# Mutating a nanobody at a loop site on TonB

A proline, its rigid ring set between a serine and a tryptophan, is the landmark of this site on the protein TonB from Catalinimonas alkaloidigena. The binder is a 113-residue nanobody. All structures here are computed, and every change in binding is judged from a predicted interface rather than from an experiment.

Target sequence: MPEPVGGKAAFGNYLSKTLTYPKLARKEKIQGRVFVEFIVEKDGSLTNARIVKGIGGGCDEEALKAINASSPWIPGKHEGTLTRVRMIIPITFTL

Starting nanobody: QVQLQESGGGLVQPGGSLRLSCAASGTTISTSNLGWYRQAPGKERELVASILSSGIIYYAESVEGRFTISRDNVKNTLYLQMNSLKPEDTAMYYCRDFTRRSWGQGTQVTVSS

The predicted pose of the binder on its target:
């Protein structure tokens, strides 16, 4: 399975530093998980990022931006061969 | 406009060393996620090493311990020090700025007996 460079802990730290809680979402107390789908290519680049389940308030756009800016990822392997892998990752917004 | 120019490739014997440079213009590399890729004839392009804007570094298993990625923010240049070179390291080497989505034109590294 693909992994972000630096692993899950570094990715969590990256998100905490990068995500901006949108003013509208904070005002309306919108919380939850935004699910972002994307493909990790054989060369570690990310393509086809999109929101598959959002929470609104600007959070979806923030999550998409953060995923796109997180490249490169460590590509996936199947039986030792690099392969394209579709990922769905939850991005959590909590007040 | 962002431009990336690789240099430092060449012909070297097995066990030798080369230092690749990637000079950037039109951008400041200190805020970018950067990487080195290689592509051998008939093979797919592969990520060799990356350095994130945070400073976190990744190496492909095939080069770990032999290659060192670094950057010089004053010269706005990304480096790849390649030691203990093997014939299987022969490839066109490219630098990439992931943040600006830019590629260099490549520099050839040939390791031959």
């Amino acid at each position: 399975m693909p992994e972000p460079v630096g692993g899950k802990a570094a990715f969590g730290n990256y998100l905490s530093k990068t995500l901006t809680y949108p003013k509208l979402a904070r005002k309306e107390k919108i919380q939850g998980r935004v699910f972002v789908e994307f493909i990790v290519e054989k060369d570690g680049s990310l393509t086809n990022a999109r929101i598959v389940k959002g929470i609104g308030g600007g959070c979806d756009e923030e999550a998409l931006k953060a995923i796109n800016a997180s490249s490169p990822w460590i590509p996936g392997k199947h039986e030792g061969t690099l392969t394209r892998v579709r990922m769905i990752i939850p991005i959590t917004f909590t007040l | 406009q962002v431009q990336l120019q690789e240099s430092g490739g060449g012909l070297v014997q097995p066990g030798g060393s080369l230092r690749l440079s990637c000079a950037a213009s039109g951008t400041t590399i200190s805020t970018s996620n950067l990487g080195w890729y290689r592509q051998a004839p008939g093979k797919e392009r592969e990520l060799v090493a990356s350095i994130l804007s945070s400073g976190i570094i990744y190496y492909a298993e095939s080069v770990e311990g032999r290659f060192t990625i670094s950057r010089d923010n004053v010269k706005n240049t990304l480096y790849l020090q390649m030691n203990s070179l093997k014939p299987e390291d022969t490839a066109m080497y490219y630098c990439r700025d992931f943040t600006r989505r830019s590629w260099g034109q490549g520099t050839q590294v040939t390791v031959s007996s």

Numbering runs sequentially along each chain, not by an antibody scheme. Each mutant is built on the current lead, initially the starting nanobody, and compared with it. Mutations always refer to the binder.

## 1. L52V

Leu52, in the binder's CDR2, packs against target Val5. With valine in its place, the modelled interface deteriorates sharply, and no reliable pose emerges. Valine is one carbon shorter and branches next to the backbone, so it may fit this hydrophobic contact poorly. Leucine stays.

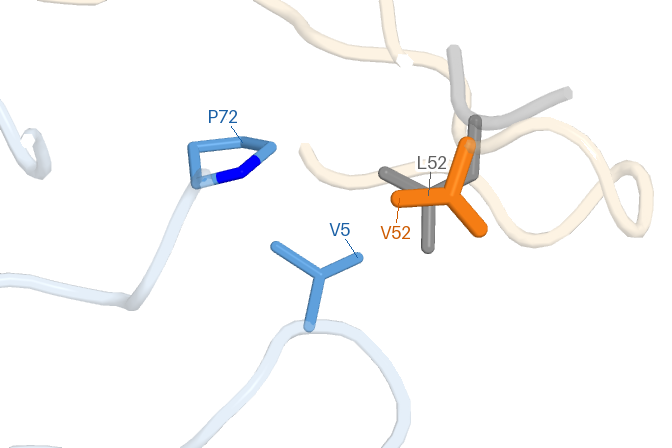
L52V beside target Val5 and Pro72, with the old side chain gray, the new one orange and target residues blue. The close-ups each come from a single predicted structure, whose polar contacts are dashed; the description keeps to bonds found in a majority of the models.

## 2. Y58R

This mutation replaces CDR2's Tyr58, which lies against target Val5 and Ile74. The mutant ranks about level with the lead and is set aside. Arginine keeps both contacts, and binder Ile56 adds one to target Gly6. Arginine's long stem and flat tip can probably stand in for the ring.

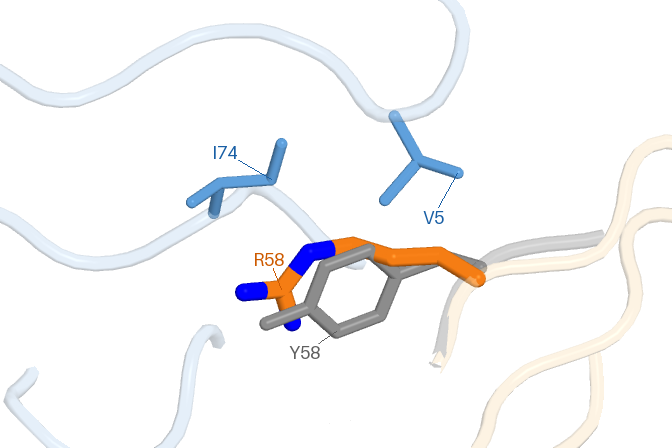
Y58R with target Val5 and Ile74.

## 3. T31S, Y58R and F98A

Thr31 in CDR1 has no lasting target contact, Tyr58 touches target Val5 and Ile74, and Phe98 in CDR3 covers target Ser71 and Pro72. Predicted affinity falls steeply, and the complex cannot be placed with confidence. Since Y58R alone is neutral, losing the phenyl ring is a plausible cause, though F98A is not isolated. The lead is unchanged.

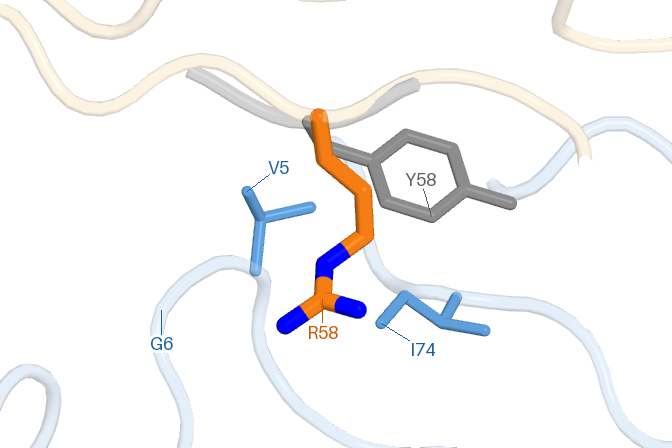
Y58R, one of this mutant's mutations, with target Val5, Gly6 and Ile74.

## 4. Y58V

Valine now replaces the binder's Tyr58 ring over target Val5 and Ile74. This mutant ranks far lower, has no dependable pose and is dropped. Greasiness alone seems insufficient here, as valine probably lacks the reach that tyrosine and arginine share.

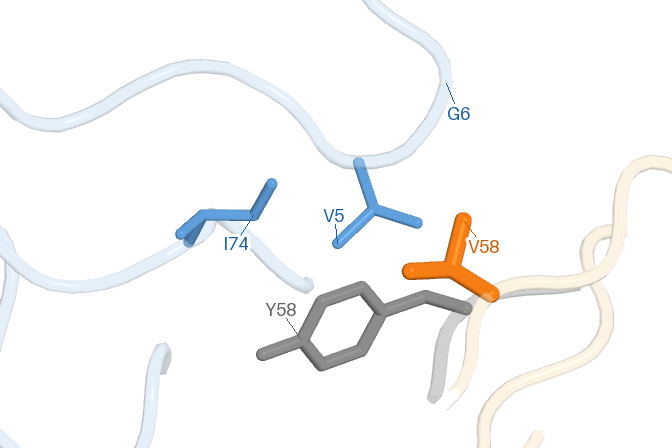
Y58V with target Val5, Gly6 and Ile74.

## 5. L52G, I56L and F98I

Binder Leu52 and Ile56 both touch target Val5, while Phe98 rests on target Ser71 and Pro72. Together the mutations are expected to hurt badly, and the model settles on no convincing arrangement. Removing one side chain and reshaping two others may disrupt both packing patches, but the blame cannot be divided. None is kept.

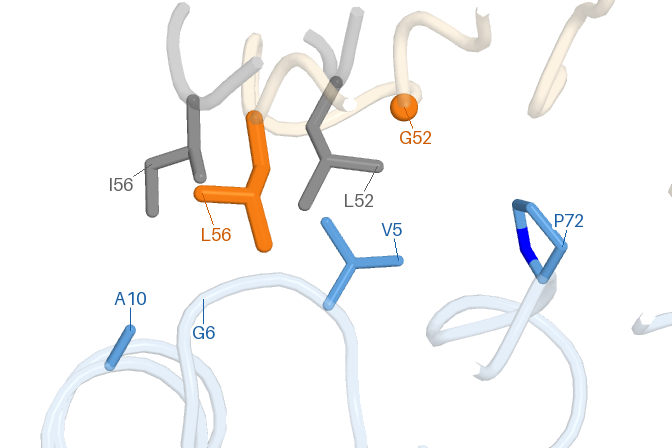
I56L and L52G with target Val5, Gly6, Ala10 and Pro72.

## 6. N33V

Asn33 in CDR1 hydrogen-bonds to the backbone of target Ala69 and Ser71. Valine brings a large drop in predicted affinity and leaves the pose uncertain. Its side chain cannot form hydrogen bonds, so those backbone groups would probably lose their partner. Asparagine is retained.

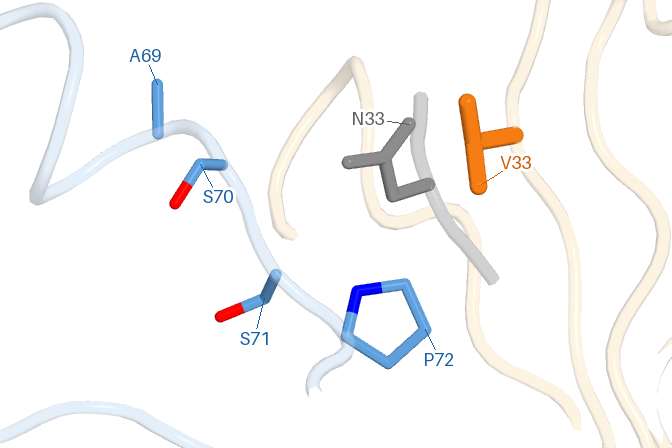
N33V with target Ala69, Ser70, Ser71 and Pro72.

## 7. Y58H

Histidine takes the place of binder Tyr58, the neighbour of target Val5 and Ile74. The modelled interface improves, making this the current lead. His58 keeps both contacts, and binder Ile56 reaches target Gly6. That extra contact also appears with the neutral Y58R, so it hardly explains the gain. A smaller flat ring may simply sit more comfortably.

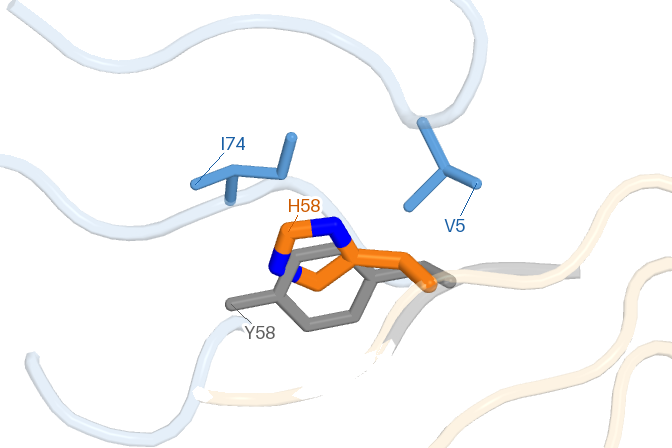
Y58H with target Val5 and Ile74.

## 8. L52I

Binder Leu52, against target Val5, becomes its isomer isoleucine. The mutant ranks lower, so leucine remains. Ile52 still touches Val5, but packing is lost between binder Glu44 and target Lys42, binder Leu47 and target Pro72, and binder Ile56 and target Val5. Isoleucine shares valine's branch at the β-carbon, which may push the nanobody out of position.

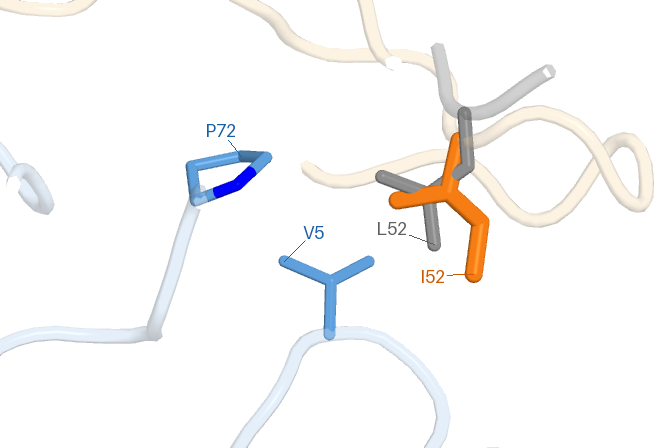
L52I with target Val5 and Pro72.

## 9. S50L

Ser50 in CDR2 only grazes target Val5 and Pro72. Predicted affinity rises with leucine, and this mutant becomes the lead. Leu50 packs against Pro72, probably filling space that serine leaves open beside the nonpolar ring.

The wider interface shifts too. Binder Asn33 now touches Pro72, and binder Arg96 forms a salt bridge with target Asp43. Meanwhile, binder Glu44, Leu47 and His58 give up their packing against target Lys42, Pro72 and Val5, respectively.

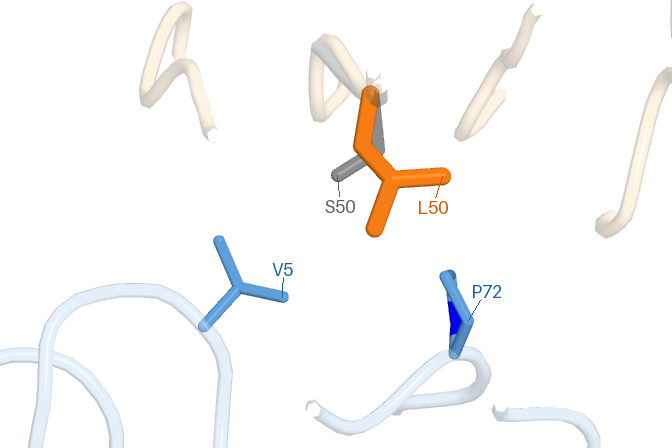
S50L with target Val5 and Pro72.

## 10. I56S

Ile56 in CDR2 contacts target Val5 and Gly6. Serine there is expected to help, and it is carried forward. Ser56 touches only Val5, but binder Met-sized or smaller neighbours aside, the gains lie elsewhere: binder Leu52 reaches target Pro72, and framework Glu61 forms a salt bridge with target Lys77. Shedding a bulky, β-branched side chain may let CDR2 settle closer.

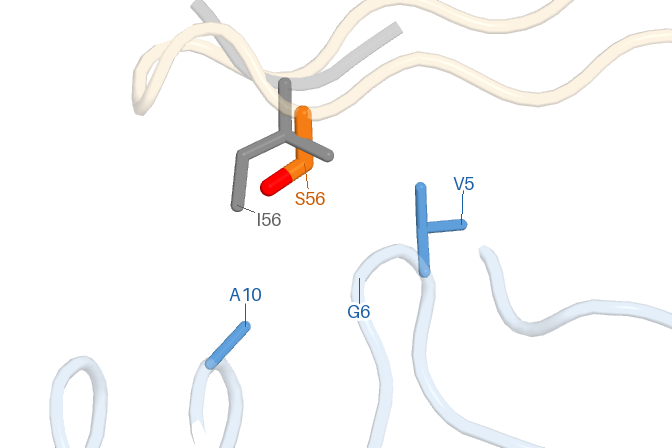
I56S with target Val5, Gly6 and Ala10.

## 11. T28I

Thr28 in CDR1 makes no persistent contact with the target. Isoleucine leaves the ranking essentially unchanged and is not adopted. It finds no stable partner either, so the added hydrophobic surface probably has nothing to meet.

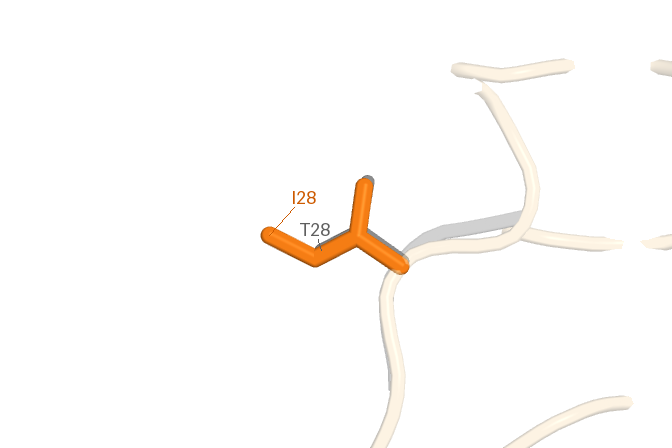
T28I, with no target residue close enough to be drawn.

## 12. I29V, L52M and R101K

Of these binder residues, only Leu52 consistently touches the target, at Val5 and Pro72. Ile29 is in CDR1 and Arg101 in CDR3. The mutant ranks higher, and all three mutations enter the current lead.

Met52 holds the same contacts, while Val29 and Lys101 make no lasting ones. Flexible, unbranched methionine may adapt well to the space between Val5 and Pro72. However, the contacts do not explain the gain, and no single mutation can be credited.

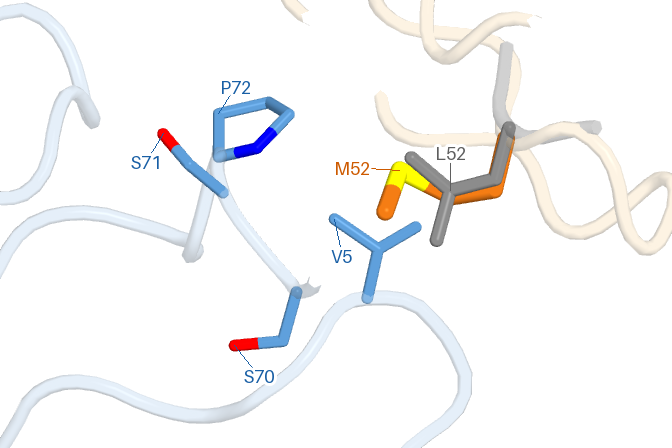
L52M with target Val5, Ser70, Ser71 and Pro72.

## 13. N33Q

Binder Asn33 bonds to the backbone of target Ala69 and Ser71 and leans on Pro72. Lengthening it to glutamine lowers predicted affinity, so the lead stands. Gln33 keeps all these contacts, which therefore do not account for the loss. The extra methylene may strain the hydrogen bonds or cost more flexibility on binding.

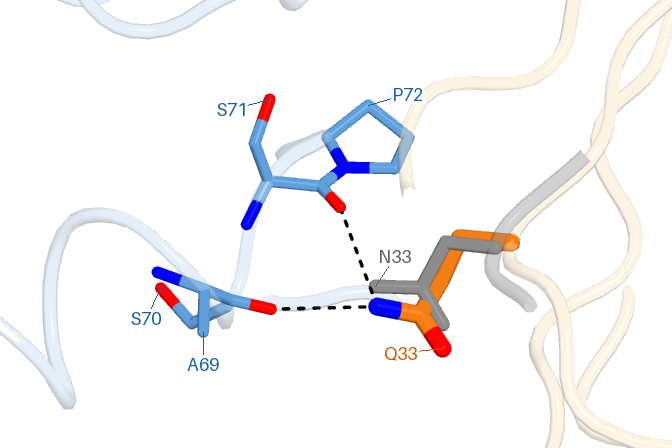
N33Q with target Ala69, Ser70, Ser71 and Pro72.

## 14. N33I, L50D and F98I

Binder Asn33, Leu50 and Phe98 all touch target Pro72. Asn33 also supplies its backbone hydrogen bonds, and Phe98 by now reaches target Ser45 as well as Ser71. The modelled interface deteriorates severely, with no trustworthy pose, and the mutant is discarded. The lost amide, a charge beside the proline and the missing aromatic ring could each contribute.

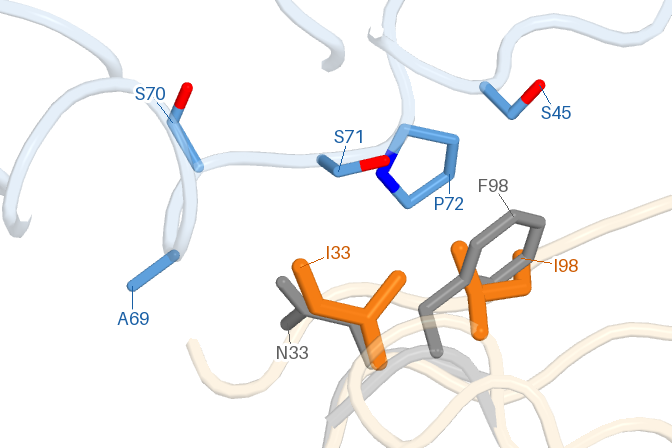
N33I and F98I, laid onto the earlier design's pose, with target Ser45, Ala69, Ser70, Ser71 and Pro72.

## 15. S56N

Binder Ser56, which touches target Val5, becomes asparagine. Predicted affinity holds about steady, and serine stays. Asn56 contacts both Val5 and Gly6, as isoleucine did. The position seems to accept a modest polar side chain, with no evident reward for reaching Gly6.

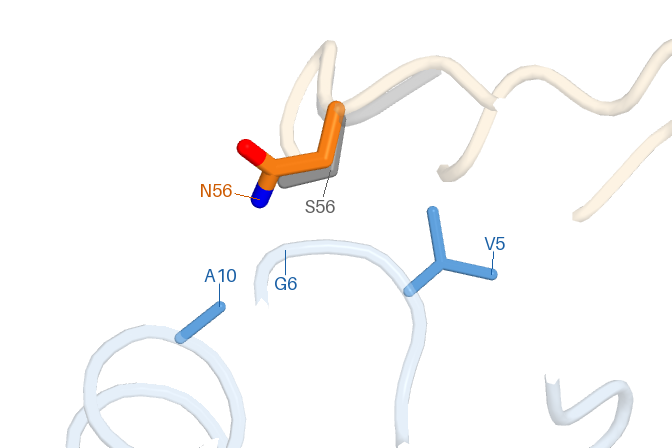
S56N with target Val5, Gly6 and Ala10.

## 16. R96Q

Arg96 in CDR3 forms a salt bridge with target Asp43. The glutamine mutant ranks far below the lead and is not kept. Gln96 has no stable target contact. Shorter and uncharged, it cannot replace the ion pair, which suggests that this pairing has become an important anchor.

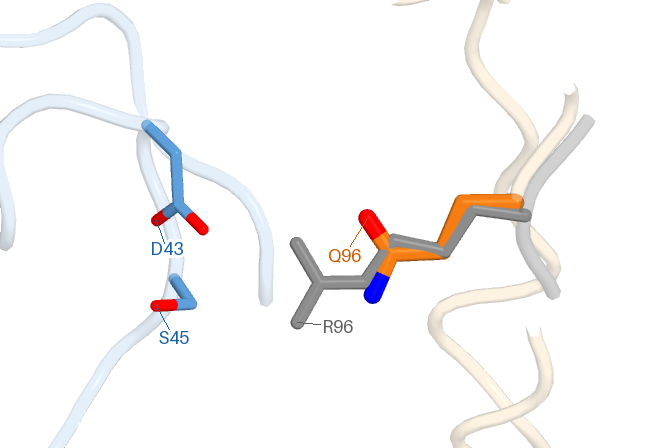
R96Q with target Asp43 and Ser45.

## 17. F98I

Binder Phe98 spans target Ser45, Ser71 and Pro72. Isoleucine alone is expected to hurt greatly, so phenylalanine remains. Ile98 touches only Pro72, and binder Asn33 loses its hydrogen bond to target Ala69. Aromatic faces pack well against proline, and this broad ring probably also steadies the neighbouring contacts. F98I could thus explain much of the loss in mutants 5 and 14, without clearing their other mutations.

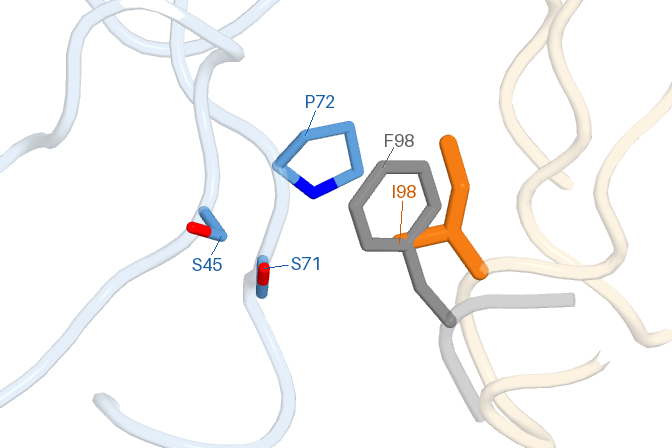
F98I with target Ser45, Ser71 and Pro72.

## 18. S56A

Alanine removes the hydroxyl from binder Ser56, next to target Val5. The modelled interface is about as good as before, and the lead is unchanged. Ala56 still touches Val5. The hydroxyl appears dispensable, so serine's earlier gain more likely came from removing isoleucine's bulk.

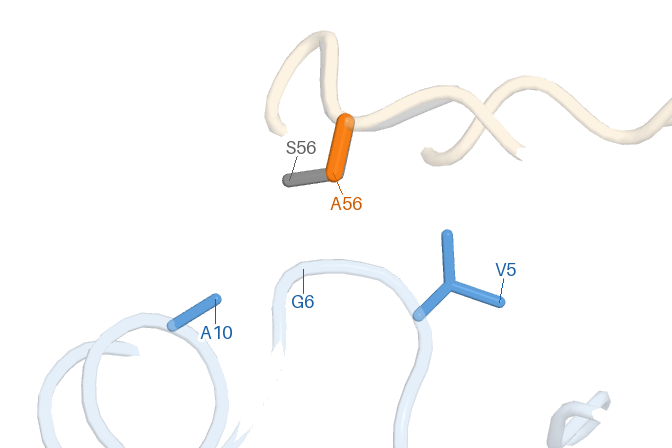
S56A with target Val5, Gly6 and Ala10.

## The final design

Mutant 12 is the best overall, carrying I29V, S50L, L52M, I56S, Y58H and R101K. It ranks far above the starting nanobody, and its interface is predicted with confidence.

Final nanobody: QVQLQESGGGLVQPGGSLRLSCAASGTTVSTSNLGWYRQAPGKERELVALIMSSGSIHYAESVEGRFTISRDNVKNTLYLQMNSLKPEDTAMYYCRDFTRKSWGQGTQVTVSS

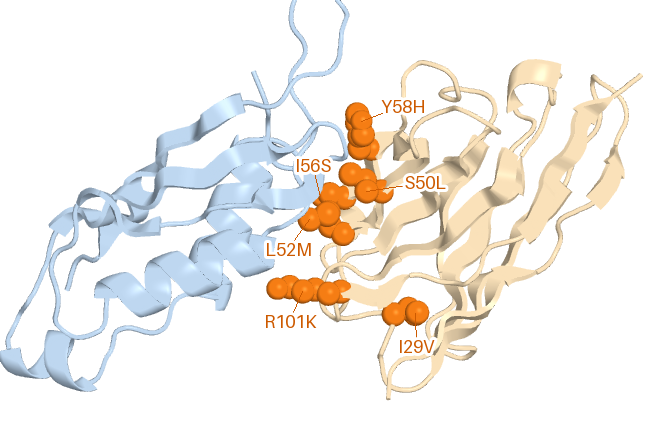
The final complex, with the target pale blue, the binder pale orange and side chains that differ from the start as orange spheres.

## What this target wants from a binder

The predictions favor surrounding target Pro72 with close packing: an aromatic ring at binder position 98, leucine at 50, and methionine or leucine at 52, which also meets target Val5. Beside them, they favor the short amide of Asn33 for the backbone of target Ala69 and Ser71.

At binder position 58, facing target Ile74, histidine ranks best, with tyrosine and arginine workable. Position 56 prefers a small side chain, and serine, alanine and asparagine fare alike.

Target Asp43 calls for the positive charge of binder Arg96 and also takes a backbone hydrogen bond from framework Tyr37. Framework Glu44 and Glu61 pair with target Lys42 and Lys77, and framework Leu47 rests on target Pro75, though none of these framework positions is tested by mutation.

The predictions argue against valine or isoleucine at binder position 52, valine at 58, isoleucine at 56 or 98, glutamine at 96, and a longer or nonpolar side chain at 33. Added hydrophobicity is expected to help where it fills space against the target, as at 50, and to do little away from the interface, as at 28.